# Mutating a nanobody against a clostridial carbohydrate-binding protein

The target, a carbohydrate-binding protein from Clostridia: MFRLPTAQRRIEKRQTAQIDHGISITPMPITMNEEVTITYDGHLAQNNAQAVYLHVGSGDVRSWENVQDIQMEKVNDAWVANIVPTDSRLNFCFHDGANNWDNNYNLNWSVTVHNGRQI

The starting nanobody: QVQLQESGGGLVQAGGSLRLSCAASGRTSRIHSMGWFRQAPGKEREFVATVLLSTGVIVYADFVKGRFTLSRDNAKNMVYLQMNSLKPEDTAVYYCGAKEGLNGFTKAERYDYWGQGTQVTVSS

Predicted starting complex, target first:
């Protein structure tokens, strides 16, 4: 019998973190080249946005690199997306595709990506 | 090259419970999400629940409202759906699906592998 990925063991060692205003990251700390789930239920979700996009990039917080818009999937009252960070920093915010942004008053959010060392 | 086999469907009275099982075999190491969809006659296949396998995050459709619980057994390559407080509107064919891509985990058209389905019938 083939085994499923060992994500359960990873979760048991590294936990979900609520990092701000309705934003959760699983797992924390984030490890480079490993999958991360972002869950959002902030202002856009509370105002019944029809779509939410994770606006995400790497590099310096004042000069993002490799910027992507990932369409999040609505699950109950929250929005969920998976990403694989490939650099030492993850910068992000959210929008609804209709020019409404949840970007932490233009500060955005930024978290460190671990280089593969177990904490 | 992934094969999925559902079991556990049947006839049950309203308020009852059923436990669905899905066994995965083949090249399962590439699967990022695995879960359940359902299809009633004349309707499109509807998302029920899935697990994002690498992070262990489990997501449920709104209509579940705590009545269903998804779980897994990694050693057996199994995913389970415990369905409680069943209602006649839960009557459908339940399909196990597996997806290789990273996102689109609530969208049936984004799933790559499907089981044959198992009938769940809830009588009033």
């Amino acid at each position: 019998m083939f085994r499923l990925p060992t994500a359960q063991r990873r979760i048991e060692k590294r936990q979900t973190a609520q990092i701000d205003h309705g934003i959760s990251i699983t797992p924390m700390p984030i490890t480079m080249n490993e999958e991360v789930t972002i869950t959002y239920d902030g202002h856009l979700a509370q105002n019944n946005a029809q779509a939410v996009y994770l606006h995400v990039g790497s590099g310096d917080v004042r000069s993002w690199e490799n910027v992507q818009d990932i369409q999040m999937e609505k699950v109950n009252d929250a929005w969920v997306a998976n990403i694989v960070p490939t650099d030492s920093r993850l910068n992000f915010c959210f929008h609804d595709g209709a020019n409404n942004w949840d970007n932490n008053y233009n500060l955005n959010w930024s978290v460190t990506v671990h280089n593969g060392r177990q904490i | 090259q992934v094969q999925l086999q559902e079991s556990g469907g049947g006839l049950v009275q309203a308020g009852g419970s059923l436990r669905l099982s899905c066994a995965a075999s083949g090249r399962t190491s590439r699967i990022h999400s695995m879960g359940w969809f359902r299809q009633a006659p004349g309707k499109e296949r509807e998302f029920v629940a899935t697990v994002l396998l690498s992070t262990g995050v489990i997501v449920y459709a709104d209509f579940v409202k705590g009545r269903f619980t998804l779980s897994r057994d990694n050693a057996k390559n199994m995913v389970y759906l415990q369905m409680n407080s069943l209602k006649p509107e839960d009557t459908a064919v339940y399909y196990c699906g597996a997806k290789e891509g990273l996102n689109g985990f609530t969208k049936a058209e984004r799933y790559d592998y499907w089981g044959q389905g198992t009938q769940v019938t809830v009588s009033s």

The site lay on target strands carrying Thr37, Glu73, Val75, Val80 and Asn82, with nearby loop residues such as Glu35, Asn76 and Val84. Residues are numbered sequentially along each chain, without an antibody numbering scheme.

All structures and binding outcomes here were computational predictions, and none was measured. Each design added mutations to the parent sequence, meaning the best nanobody up to that point, and was compared with it.

1. His32Arg in CDR1 and Ser54Val in CDR2 strengthened the modelled interaction. Both original residues had hydrogen bonded to the target's Glu35. Arg32 now formed a salt bridge with that glutamate, while Val54 lay against it and the target's Pro5. Pairing opposite charges plausibly helped, though the credit could not be divided. This became the parent sequence.

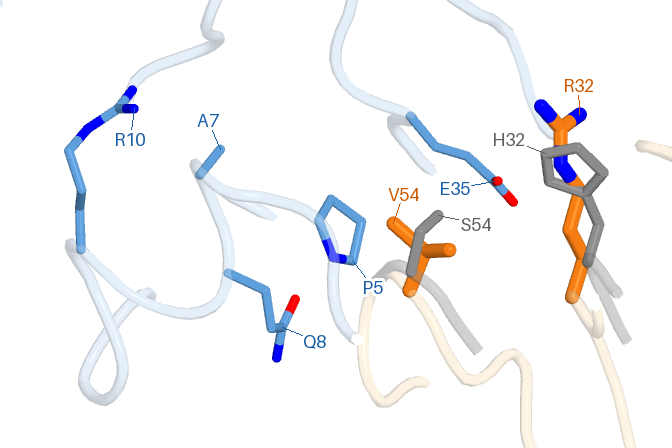
Ser54Val and His32Arg near Pro5 and Glu35, with old side chains gray, new ones orange and target residues blue. Dashes in these pictures mark polar contacts in a single prediction; the text counts only contacts that most of the models share.

2. Val57Leu, in CDR2, made the modelled interaction weaker. Valine had rested on the target's Thr26 and Thr37, whereas leucine touched Val80 instead. The shorter side chain apparently fitted the two threonines better, and it stayed.

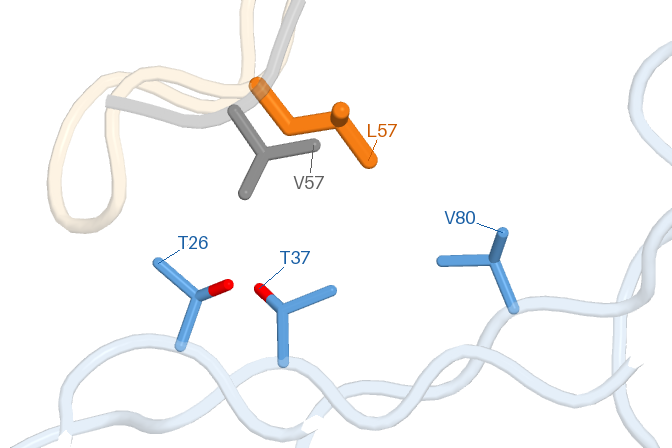
Val57Leu with target residues Thr26, Thr37 and Val80.

3. With Val54Ile and the CDR3 mutation Leu102Phe, the modelled interaction became much weaker. Ile54 still touched the target's Glu35, and traded contact with Pro5 for a backbone hydrogen bond to Arg14. Leu102 had nestled among the target's Glu35, Asn82, Ile83 and Val84, its backbone hydrogen bonded to Asn82. Phenylalanine kept only Glu35 and Val84, suggesting that the ring fitted poorly, although either mutation could have contributed.

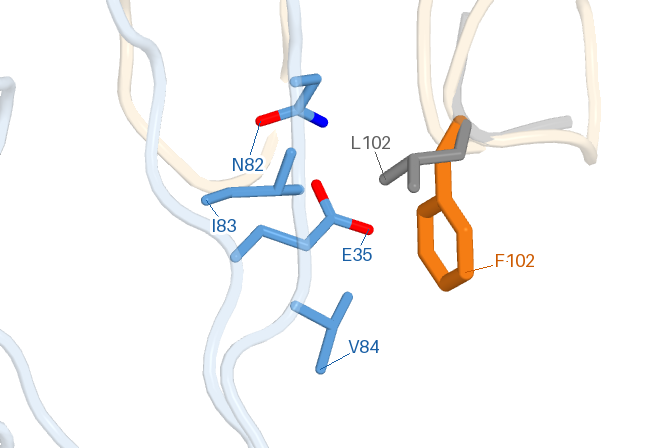
Leu102Phe among the target's Glu35, Asn82, Ile83 and Val84.

4. Combining Val59Ile in CDR2 with Leu102His also weakened the modelled interaction sharply. Ile59 touched the target's Val75 as valine had. His102 kept the backbone bond to Asn82 and added a hydrogen bond to Glu35, but stopped packing against Asn82 and Ile83. The new bond may have been a poor substitute for leucine's snug fit.

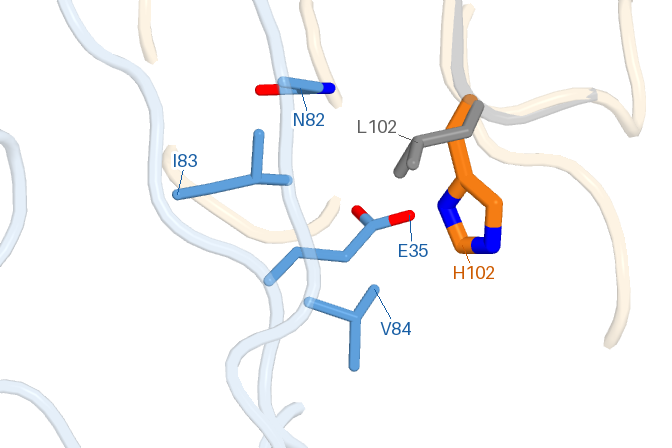
Leu102His beside target residues Glu35, Asn82, Ile83 and Val84.

5. Phe105Trp, in CDR3, left the modelled interaction far weaker. Tryptophan preserved phenylalanine's backbone bond to the target's Glu73 and its packing against Glu73 and Val80, and also reached Ala81 and Asn82. The contacts did not explain the loss; perhaps the larger ring strained the fit.

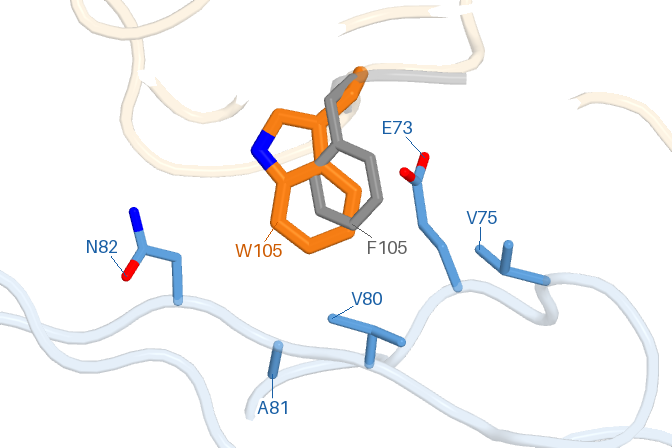
Phe105Trp with the target's Glu73, Val75, Val80, Ala81 and Asn82.

6. Met34Ile in CDR1 and Asn103Leu in CDR3 greatly weakened the modelled interaction, and the nanobody could not be placed reliably. Met34 had touched the target's Phe2, and Asn103 had hydrogen bonded to the backbone of the target's Asn82. A leucine side chain cannot make that bond, which offered one possible cause.

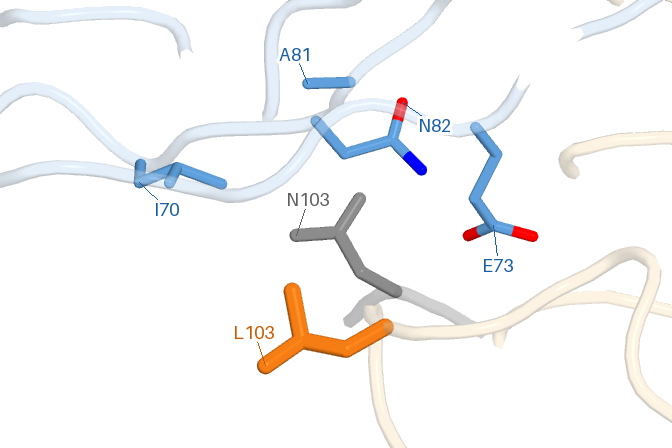
Asn103Leu overlaid on the parent's pose, near target residues Ile70, Glu73, Ala81 and Asn82.

7. The modelled interaction was much weaker with Phe105Arg, and the binding arrangement became uncertain. Arginine might seem a natural partner for the target's Glu73, but it replaced a ring that also covered nonpolar Val80. Together with the tryptophan result, this suggested a need for a hydrophobic side chain of about phenylalanine's size.

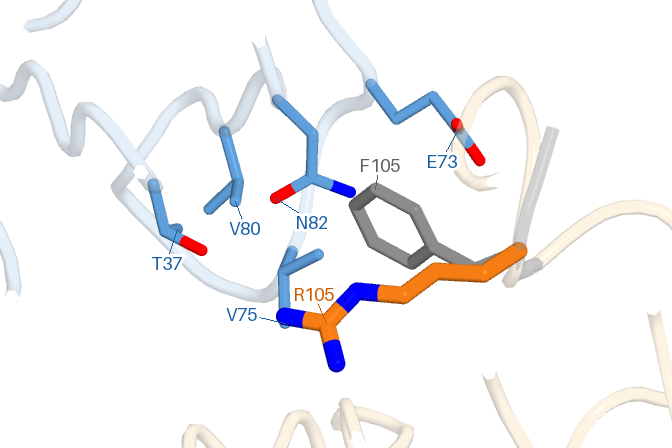
Phe105Arg overlaid on the parent's pose, with the target's Glu73, Val75 and Val80.

8. Val59Lys with Leu102Phe produced a far weaker modelled interaction and no dependable structure of the complex. Lysine put a charge where valine had met the target's hydrophobic Val75. Phe102 had already appeared in a much weaker design, however, so the lysine's own cost was unclear.

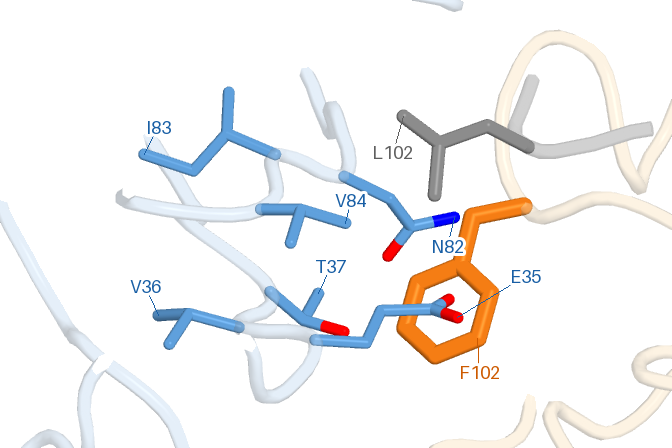
Leu102Phe overlaid on the parent's pose, near the target's Glu35, Asn82, Ile83 and Val84.

9. Gly104Lys, in CDR3, weakened the modelled interaction. Glycine's backbone had hydrogen bonded to the target's Glu73; lysine lost that bond and made one to Gln71. Glycine permits backbone angles that other residues resist, which may have let the loop approach Glu73.

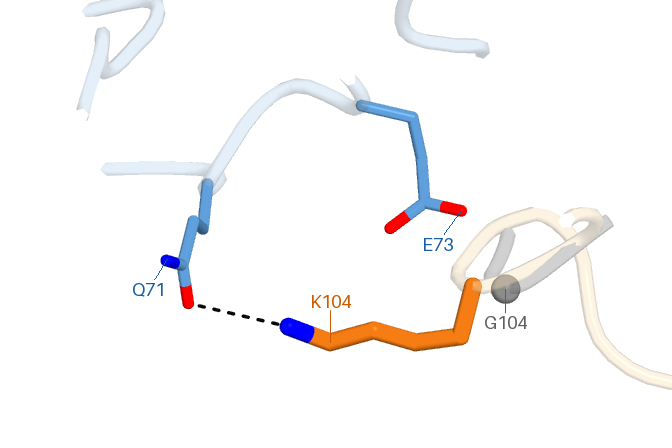
Gly104Lys with target residues Gln71 and Glu73.

10. Pairing Arg32Lys with Thr106Gln in CDR3 made the modelled interaction much weaker. Although still positive, Lys32 only grazed the target's Glu35, and the salt bridge disappeared. Gln106 kept threonine's backbone bond to the target's Glu73, but its side chain bonded to the backbone of Lys74 instead of to Glu73. Both glutamates lost a partner, and either loss could have mattered.

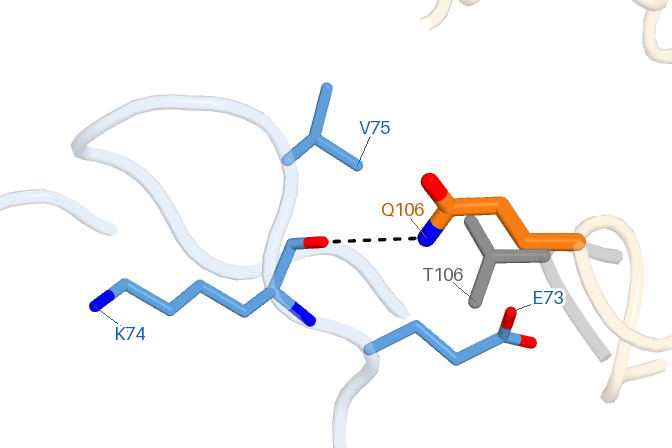
Thr106Gln beside the target's Glu73, Lys74 and Val75.

11. Two CDR1 mutations, Ser29Phe and Ile31Glu, gave a stronger modelled interaction. Ser29 had only brushed the target's Arg3, Ile31 had made no consistent contact, and neither replacement touched the target steadily. The nanobody's Asn77 also lost contact with the target's Met1. These contacts did not account for the gain, which may have come from loop shape. Both mutations entered the parent sequence.

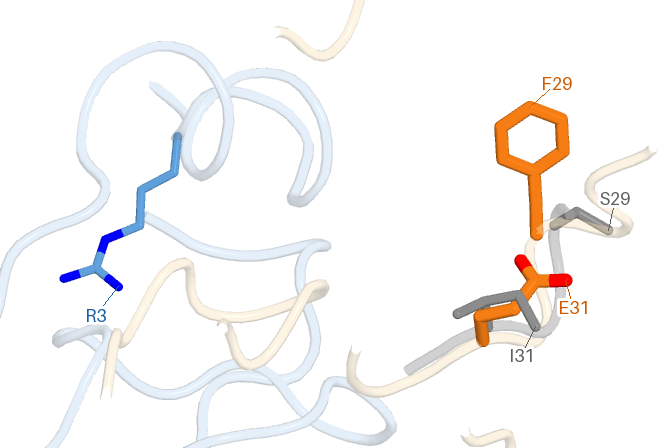
Ser29Phe and Ile31Glu, shown with the target's Arg3.

12. Arg32Lys and Leu102Phe together weakened the modelled interaction greatly, leaving the nanobody's position uncertain. They replaced the arginine bridging to the target's Glu35 and the leucine lying between Glu35 and Val84. Each mutation had lost contacts in an earlier design, so both were plausible causes.

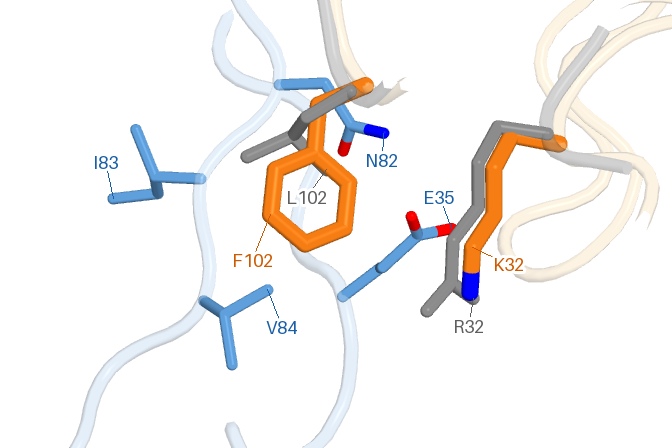
Leu102Phe and Arg32Lys with target residues Glu35, Asn82, Ile83 and Val84.

13. Thr55Asp in CDR2, combined with Asn103Arg, yielded a much weaker modelled interaction without a reliable pose. Thr55 had packed against the target's Thr26, Glu35, Val36 and Thr37 and hydrogen bonded to Thr37. Aspartate may have been repelled by Glu35, while bulky arginine may have disrupted Asn103's bond to the target backbone at Asn82.

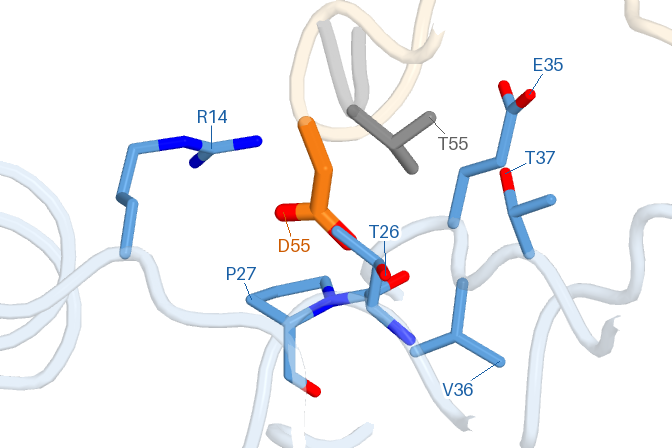
Thr55Asp overlaid on the parent's pose, near the target's Thr26, Glu35, Val36 and Thr37.

14. On its own, Thr55Gln made the modelled interaction far weaker. Glutamine still hydrogen bonded to the target's Thr37 and added a bond to Asn82, but no longer packed against Thr26 or Thr37. Threonine's compact, branched shape seemed to matter more than an extra hydrogen bond.

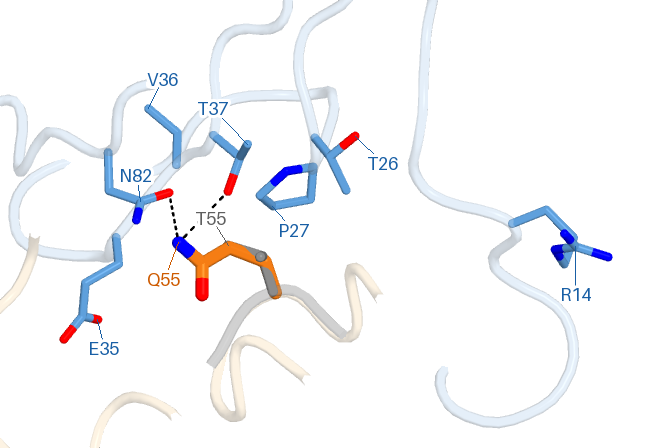
Thr55Gln with target residues Thr26, Glu35, Val36, Thr37 and Asn82.

15. A much weaker modelled interaction followed Val54Asp and Gly104Arg, with no trustworthy placement of the nanobody. In this parent, Val54 touched the target's Glu35 and its backbone bonded to Arg14. Aspartate brought a like charge toward Glu35, and arginine replaced the glycine bonded to the target's Glu73. Either could have been disruptive.

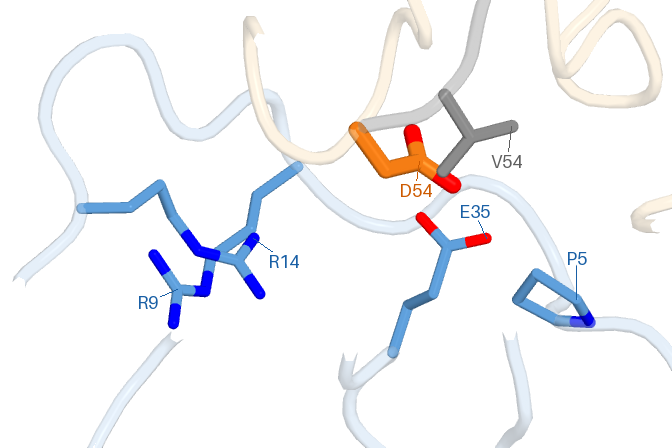
Val54Asp among the target's Pro5, Arg9, Arg14 and Glu35.

16. Leu102Asp plus Gly104Pro weakened the modelled interaction severely, and no convincing pose emerged. Aspartate substituted a negative charge for leucine's hydrophobic bulk beside the target's Glu35. Proline lacks a backbone NH, so it could not donate glycine's hydrogen bond to the target's Glu73. Both probably worked against the fit.

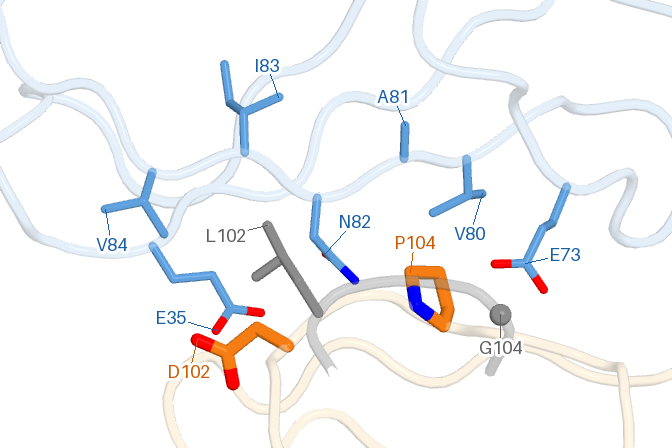
Leu102Asp and Gly104Pro overlaid on the parent's pose, with the target's Glu35, Glu73, Asn82 and Val84.

17. Leu52Phe, in CDR2, made the modelled interaction stronger. Leucine had touched only the target's Thr37, while phenylalanine also reached Val80 and Asn82. Elsewhere, the nanobody's Phe47 met the target's Val75, and its Val59 and Ile58 backbone engaged Asn76, although Thr55 lost contact with Thr26. The ring appeared to fill spare room over the strands, and it joined the parent sequence.

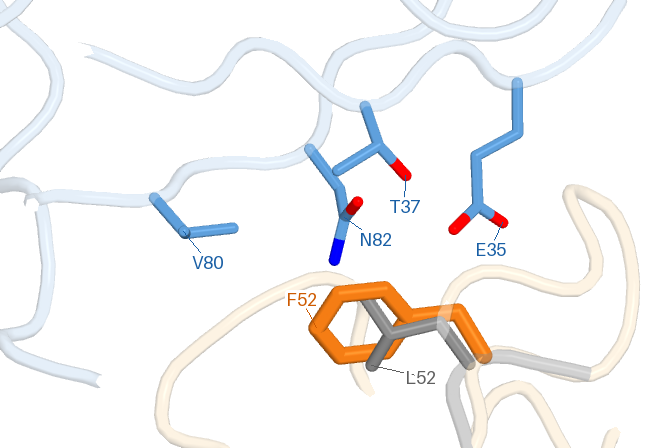
Leu52Phe with target residues Glu35, Thr37, Val80 and Asn82.

18. Leu102Asn with Gly104Leu left the modelled interaction much weaker and the pose unresolved. Asparagine offered less nonpolar surface to the target's Ile83 and Val84, and leucine added bulk where glycine had bonded to Glu73. Their separate effects were unknown.

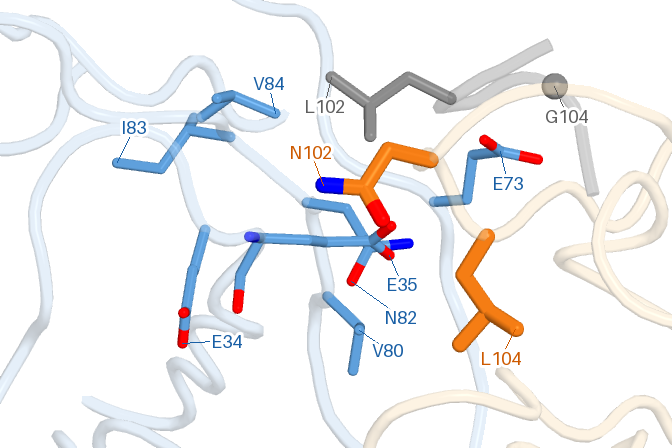
Leu102Asn and Gly104Leu overlaid on the parent's pose, near the target's Glu35, Glu73, Asn82 and Val84.

The best nanobody overall was design 17, carrying Ser29Phe, Ile31Glu, His32Arg, Leu52Phe and Ser54Val. Its interface was confidently predicted, and its modelled interaction was far stronger than that of the starting nanobody.

Its sequence: QVQLQESGGGLVQAGGSLRLSCAASGRTFRERSMGWFRQAPGKEREFVATVFLVTGVIVYADFVKGRFTLSRDNAKNMVYLQMNSLKPEDTAVYYCGAKEGLNGFTKAERYDYWGQGTQVTVSS

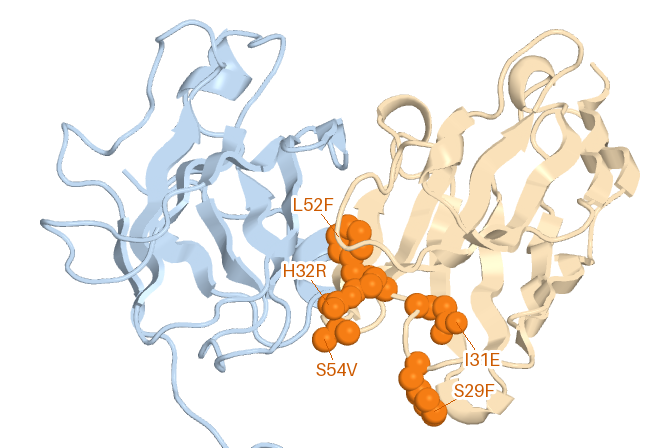
The final complex, with the target pale blue, the nanobody pale orange and side chains that differ from the start as orange spheres.

Around the target's Glu35, the predictions favored a binder with Arg32 for a salt bridge and a small, nonpolar Val54. Over the target's Thr37, Val80 and Asn82 they favored aromatic Phe52, the only mutation that helped when tested alone, with compact Thr55 and Val57 beside it. The binder's Phe47 and Val59 covered the target's Val75, and backbone groups at binder positions 58 and 60 bonded to Asn76. Phe29 and Glu31 were favored as a pair, for unclear reasons.

In CDR3, the predictions favored the original residues: aliphatic Leu102 against the target's Asn82, Ile83 and Val84, polar Asn103 bonded to the Asn82 backbone, and Gly104, Phe105 and Thr106 holding Glu73 through their backbones. The clearest things to avoid were longer side chains at binder positions 55 and 57, replacing Gly104, and a larger ring or positive charge at 105. Designs that replaced Leu102, Asn103 or Thr106, put lysine at 32 or brought aspartate near Glu35 were also predicted to bind much more weakly, though those mutations were only ever tested in pairs.